The target is class 10 plant pathogenesis-related protein 2B from Lupinus luteus: MGVFTFQDEYTSTIAPAKLYKALVTDADIIIPKAVETIQSVEIVEGNGGPGTIKKLTFIEGGESKYVLHKIEAIDEANLGYNYSIVGGVGLPDTIEKISFETKLVEGANGGSIGKVTIKIETKGDAQPNEEEGKAAKARGDAFFKAIESYLSAHPDYN

The starting design is a 63-residue minibinder: SEMEAFKAAYQEKVDGVGELDDPELEVLLANIDYDYQMFFPYSDLSGELDRWLEEIREEARRR

Computed backbone of the complex, before any changes:
């Protein structure tokens, strides 16, 4: 089993506290409204704290699919949110675990930088797929842009 | 092609782009981009999608 660590950054014009509230505190309301192909974000186990299992249901290629996220840690004071993929799509047979350590910090002009550390634990001698990593970055870029655009279109959300 | 079917699924929304204000336009474009990334996960983003999104922006500016 190998452990591989990657780091990505995302930018937004939305202030860190507001963006954290939208993506973490109000995720079940905001995410499906901002990203039409994400149909729902539901708690299926737990109460929203560490150990909670969330089910995200979405359309991919015209088909309904889901992923299960386990909340590993919440650090509201530092705008931190750590989670892992524990079921559904997103865990190919070559991967034992994928986890995300995320943090929002201040960016330019009152906006945000989302710092994401991705840890991939592989089965046997498997290596992470580099092209899947590029695809995941592109999806993340588009995701943050969709959230930013939605929040900009709804300025009374606070 | 699959790309043509993808564009067709958005055609009604694109046809109505002249009625969108700027924030609404950006929400539409971001959602097309996101759906594209989910539909074609290994495709190169420098090509047809980028041109199409810019065409939609230009059409909206002519309203």
């Amino acid at each position: 089993m190998g452990v591989f660590t990657f780091q990505d950054e995302y930018t937004s014009t939305i202030a860190p506290a507001k963006l954290y509230k939208a993506l973490v505190t109000d995720a079940d309301i905001i995410i499906p409204k901002a990203v039409e192909t994400i149909q729902s974000v539901e708690i299926v186990e737990g109460n929203g704290g560490p150990g909670t299992i969330k089910k995200l249901t979405f359309i991919e290629g015209g088909e309904s699919k889901y992923v299960l996220h386990k909340i590993e840690a919440i650090d509201e004071a530092n705008l931190g949110y750590n989670y892992s993929i524990v079921g559904g799509v997103g865990l190919p047979d070559t991967i034992e675990k994928i986890s995300f350590e995320t943090k929002l910090v201040e960016g330019a002009n009152g906006g945000s930088i989302g710092k994401v550390t991705i840890k991939i634990e592989t089965k046997g001698d498997a290596q992470p797929n580099e092209e899947e990593g590029k695809a995941a970055k592109a999806r993340g870029d588009a995701f943050f842009k969709a959230i930013e655009s939605y929040l900009s279109a709804h300025p009374d959300y606070n | 092609s699959e790309m043509e079917a993808f564009k067709a699924a958005y055609q009604e929304k694109v046809d109505g782009v002249g009625e969108l204000d700027d924030p609404e336009l950006e929400v539409l474009l971001a959602n097309i981009d996101y759906d594209y990334q989910m539909f074609f996960p290994y495709s190169d983003l420098s090509g047809e999608l980028d041109r199409w999104l810019e065409e939609i922006r230009e059409e909206a500016r002519r309203r």

The site combines the target's helical residues between Glu131 and Ala153 with its segments Ala34 to Ile38 and Phe58 to Gly61. The binder meets it mainly through its second helix. All structures and effects on binding here are a model's predictions, presumably sensible but not measured. Each trial makes swaps in the template, the best binder so far.

What comes of changing aspartate 35 to tyrosine and phenylalanine 39 to serine?

Predicted affinity is about the same, so the template stays. Tyr35 keeps contact with target Thr37 and adds Ile59, while Ser39 hydrogen-bonds to the backbone of target Gly61, where phenylalanine packed. Binder Tyr42 loses contacts with target Glu131 and Glu132, so gains and losses may cancel.

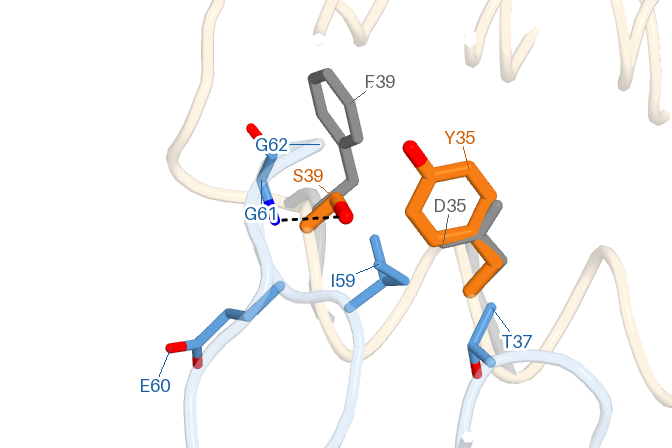
Aspartate 35 to tyrosine and phenylalanine 39 to serine near target Thr37, Ile59 and Gly61, with old side chains gray, new ones orange and target residues blue. Each close-up shows one of several predicted models, with close polar atoms joined by dashes; a bond that most other predictions lack is treated as absent in the text.

How does the binder fare with lysine 13 to arginine and aspartate 33 to glutamate?

The pair is computed to be favorable and enters the template. Arg13 preserves the salt bridge to target Glu36, against which binder Asn31 now also packs. Asp33 grazed target Ala142, whereas Glu33 has no steady partner. A better fit around Glu36 or glutamate's greater helix propensity could help, but neither swap is isolated.

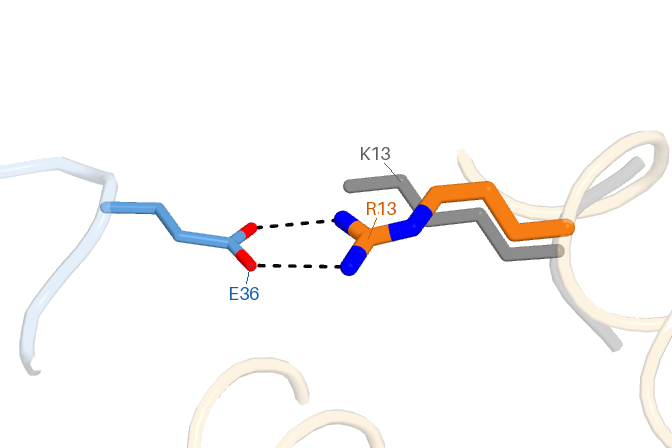
Lysine 13 to arginine beside target Glu36.

What about methionine 38 to leucine?

Predicted affinity is lower, and methionine stays. Met38 lies against target Phe58, Glu60 and Arg139, with a backbone hydrogen bond to Gly61. Leucine makes only glancing contacts, suggesting that its shorter, branched side chain cannot span this space.

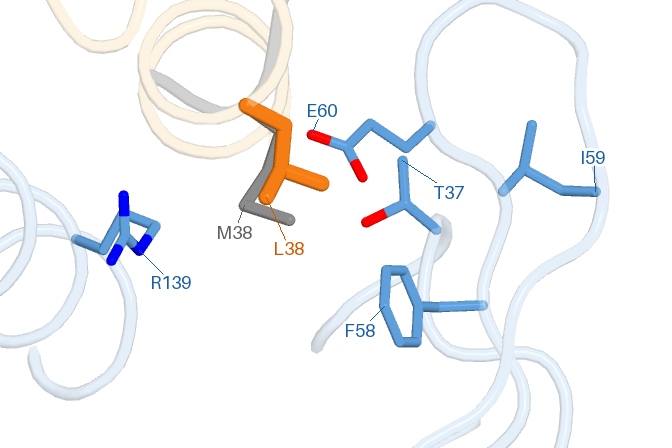
Methionine 38 to leucine among target Phe58, Glu60 and Arg139.

What follows from changing alanine 30 to glutamine?

The swap is computed to be strongly unfavorable and is dropped. Ala30 nestles against target Lys145 and Ala146; with glutamine, the binder cannot be placed reliably. The helices probably approach too closely for a long side chain.

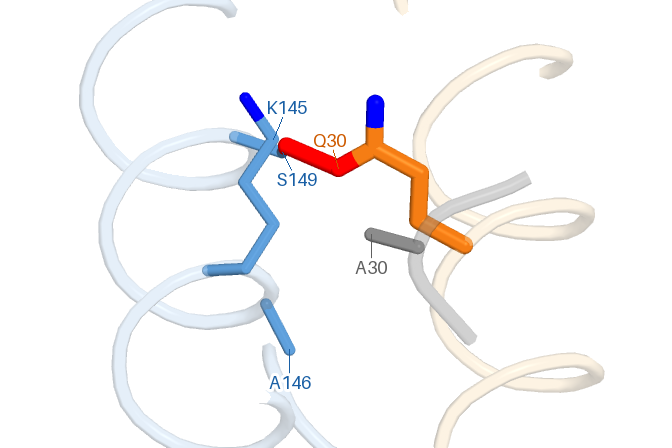
Alanine 30 to glutamine near target Lys145, Ala146 and Ser149.

How does glutamine 37 to aspartate turn out?

Predicted affinity is far lower, so the template stands. Gln37 rests on target Ala138 and Arg139, but the variant has no dependable binding position. Aspartate may be too short to reach them, and it suits helices poorly.

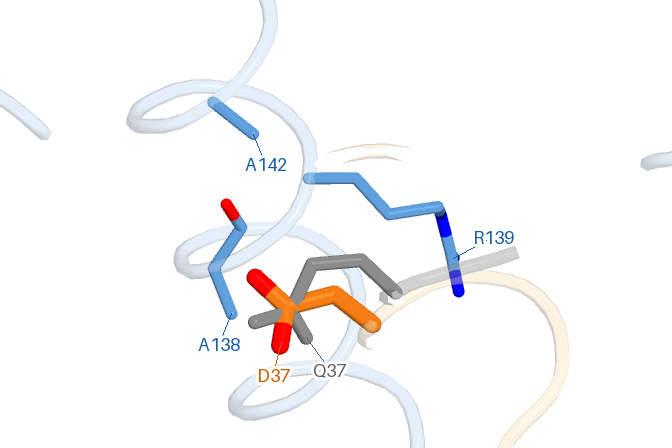
Glutamine 37 to aspartate near target Ala138, Arg139 and Ala142.

What happens with aspartate 35 to alanine and phenylalanine 39 to glutamate?

The pair is computed to be unfavorable and is discarded. Ala35 only brushes target Thr37, where aspartate packed. Glu39 meets target Glu60 and hydrogen-bonds to the Gly61 backbone, but binder Tyr42 leaves target Glu131, Glu132 and Ala135. That loss may outweigh the gains, and either swap could be responsible.

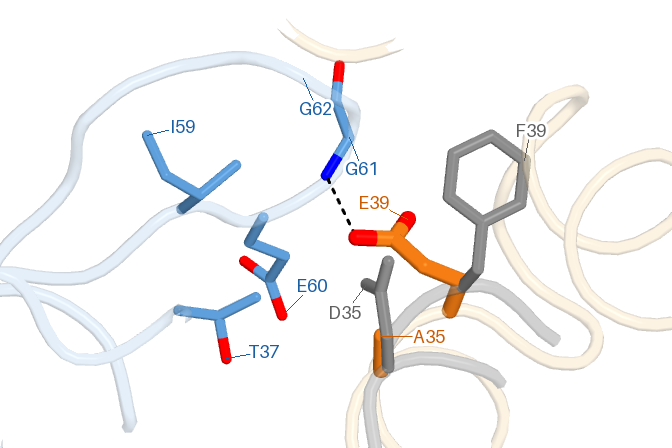
Aspartate 35 to alanine and phenylalanine 39 to glutamate near target Thr37, Glu60 and Gly61.

Where do glutamate 33 to tryptophan and glutamine 37 to methionine lead?

Predicted affinity is lower, leaving the template as it is. Trp33 gains packing against target Ala142, and Met37 keeps glutamine's contacts with target Ala138 and Arg139. These contacts do not explain the decline.

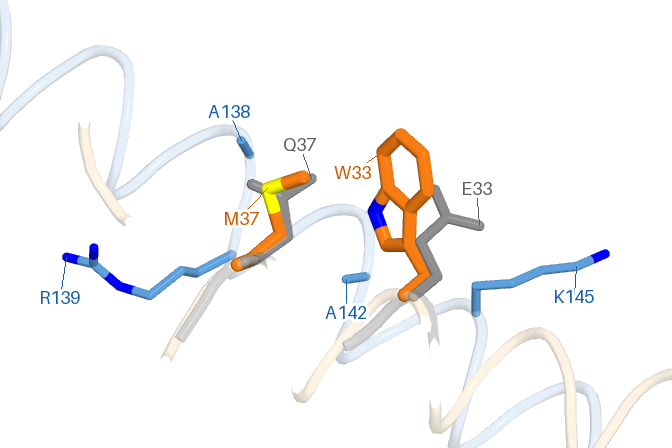
Glutamate 33 to tryptophan and glutamine 37 to methionine near target Ala138, Arg139 and Ala142.

What does aspartate 35 to threonine do?

It is computed to be strongly unfavorable, and aspartate stays. Both side chains contact target Thr37, but binder Gln37 loses target Ala138 and Arg139, and binder Tyr42 loses target Glu131. Meanwhile, the binder's N-terminal end picks up target Gly62 and Ser64. Threonine, which branches next to the backbone, may tilt the binder away from the target helix.

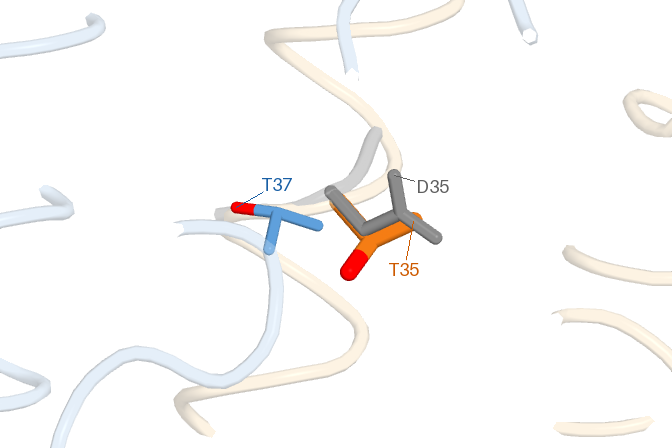
Aspartate 35 to threonine beside target Thr37.

And tyrosine 34 to glutamate?

Predicted affinity is much lower, so tyrosine remains. Its ring sits against target Val35, Ala142 and Phe143, whereas glutamate yields no trustworthy complex. Replacing an aromatic ring with a charge in this hydrophobic patch is probably costly.

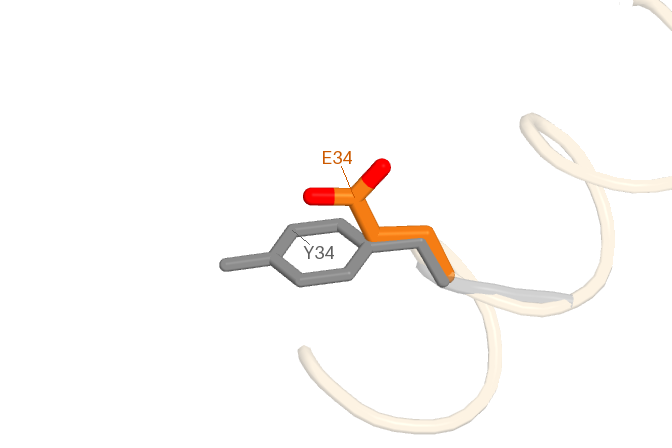
Tyrosine 34 to glutamate, with the old binder laid onto the new pose and no target residue close enough to draw.

What results from alanine 9 to arginine, aspartate 35 to serine and phenylalanine 39 to glycine?

Together they are computed to be very unfavorable, and none is kept. Position 9 has no steady target contact before or after. Ser35 merely skims target Thr37, Gly39 gives up the packing on target Gly61, and binder Tyr42 again loses its partners. Glycine may also loosen the helix, though the effects cannot be separated.

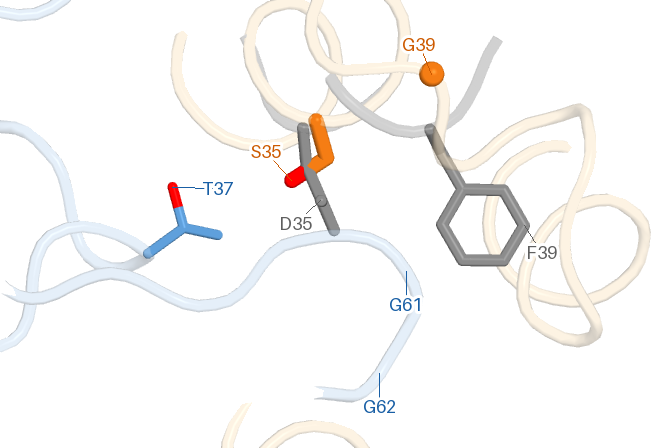
Aspartate 35 to serine and phenylalanine 39 to glycine near target Thr37, Gly61 and Gly62.

How do glutamate 33 to tryptophan, glutamine 37 to methionine and phenylalanine 39 to asparagine fare together?

Predicted affinity is higher, and all three enter the template. Trp33 again reaches target Ala142, Met37 touches target Ala138, Arg139 and Ala142, and binder Pro41 gains target Ala135. Asn39 replaces packing on target Gly61 with a hydrogen bond to its backbone.

Only Asn39 distinguishes this trial from the unfavorable tryptophan and methionine pair, so it makes the difference in this setting. Serine and glutamate also bonded to that backbone without a net gain, perhaps because both came with the loss of binder Asp35.

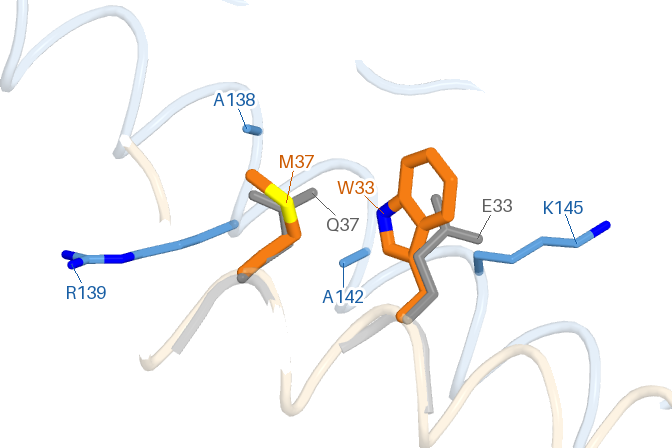
Glutamate 33 to tryptophan and glutamine 37 to methionine beside target Ala138, Arg139, Ala142 and Lys145.

What does alanine 9 to arginine do alone?

Predicted affinity is essentially unchanged, and alanine stays. Neither residue steadily contacts the target from this spot on the first helix. Although the template now differs, this suggests that the earlier loss with Arg9 came from the accompanying swaps at 35 and 39.

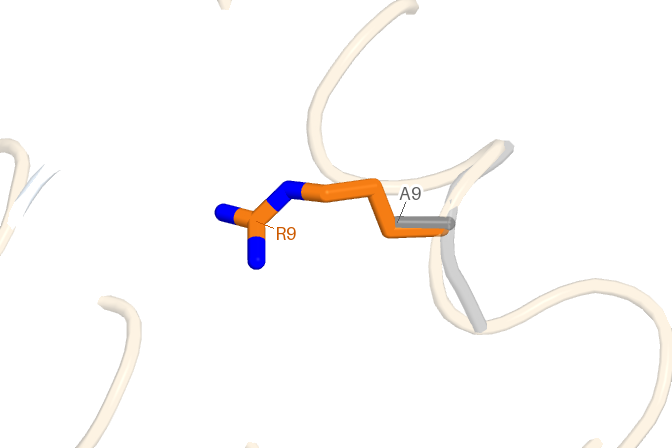
Alanine 9 to arginine, with no target residue close enough to draw.

What is the effect of glutamate 26 to leucine?

The swap is computed to be unfavorable and is set aside. Both residues just graze target Ser149, yet binder Met37 loses target Arg139 and binder Met38 loses target Phe58. The helix may shift, but the local contact does not show why.

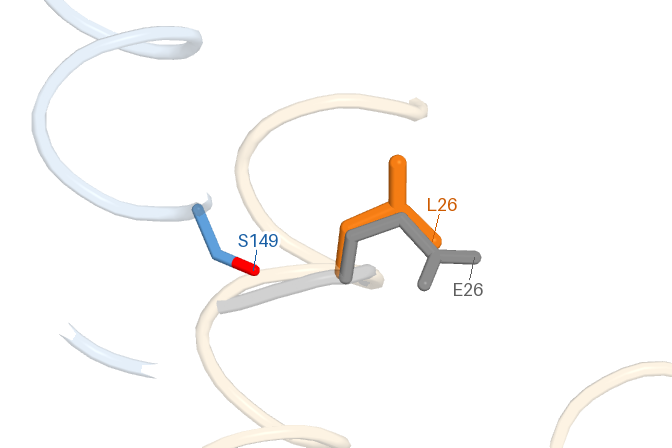
Glutamate 26 to leucine beside target Ser149.

How about methionine 37 to glutamate?

Predicted affinity is slightly higher, and the swap joins the template. Glu37 keeps target Ala138 and Arg139 but not Ala142, while binder Pro41 and Tyr42 lose target Ala135. A negative charge near that arginine may compensate, although no salt bridge appears. Aspartate's poor showing here on an earlier template suggests that length matters more than charge.

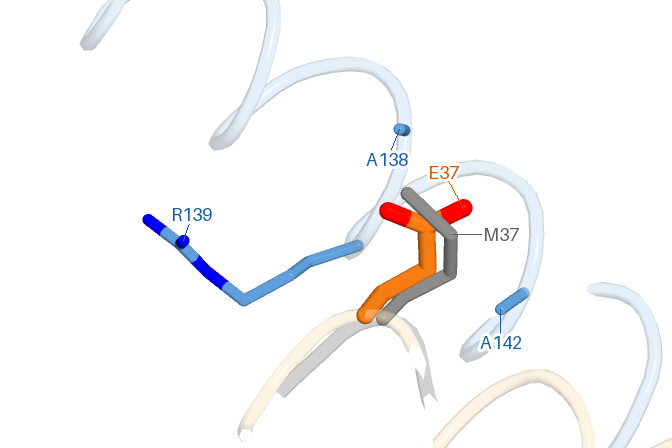
Methionine 37 to glutamate near target Ala138, Arg139 and Ala142.

What comes of asparagine 31 to lysine, tyrosine 34 to lysine and tyrosine 42 to glutamine?

Predicted affinity is far lower, and the template holds. No reliable arrangement of the two proteins emerges. Asn31 had hydrogen-bonded to the backbone of target Ala34 and Glu36, binder Tyr34 covered the hydrophobic patch, and binder Tyr42 lay against target Glu131 and Glu132. Losing the ring at 34 may suffice, given the glutamate result, but any of the three could contribute.

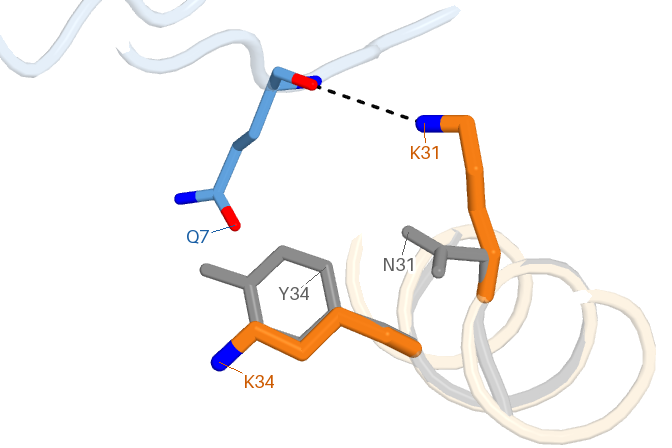
Asparagine 31 to lysine and tyrosine 34 to lysine, with target Gln7 drawn and the old binder laid onto the new pose.

The best design carries Arg13, Trp33, Glu37 and Asn39, and its predicted affinity is far higher than at the start: SEMEAFKAAYQERVDGVGELDDPELEVLLANIWYDYEMNFPYSDLSGELDRWLEEIREEARRR

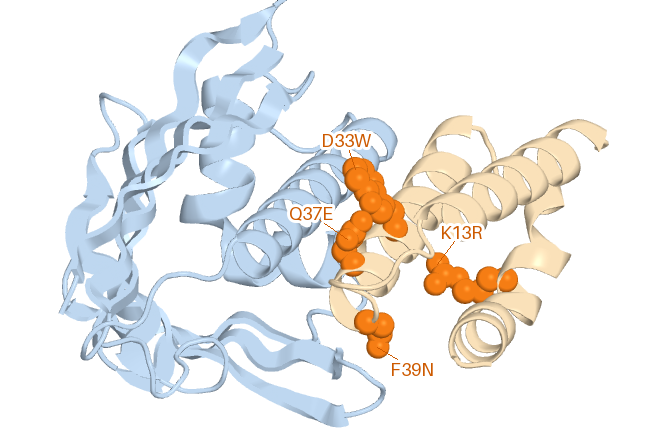
The final complex, with the target pale blue, the binder pale orange and side chains that differ from the start as orange spheres.

Against this target, the predictions favor a helix with a small residue at 30 against target Lys145 and Ala146, an aromatic ring at 34 over target Val35, Ala142 and Phe143, and a flexible methionine at 38 between target Phe58 and Arg139. Binder position 37 suits a long side chain, with glutamate narrowly ahead of methionine. Binder Trp33 ends up against target Asp141, Ala142 and Lys145, though its own contribution is untested.

Around this core, they favor binder Arg13 paired with target Glu36, asparagines at 31 and 39 bonding to the target's backbone, binder Asp35 against target Thr37, and binder Tyr42 on target Glu131 and Glu132. They argue against bulk at 30, charge at 34, threonine at 35, aspartate at 37 and leucine at 26 or 38, and against gaining contacts at the binder's N-terminal end at the expense of those along the target helix.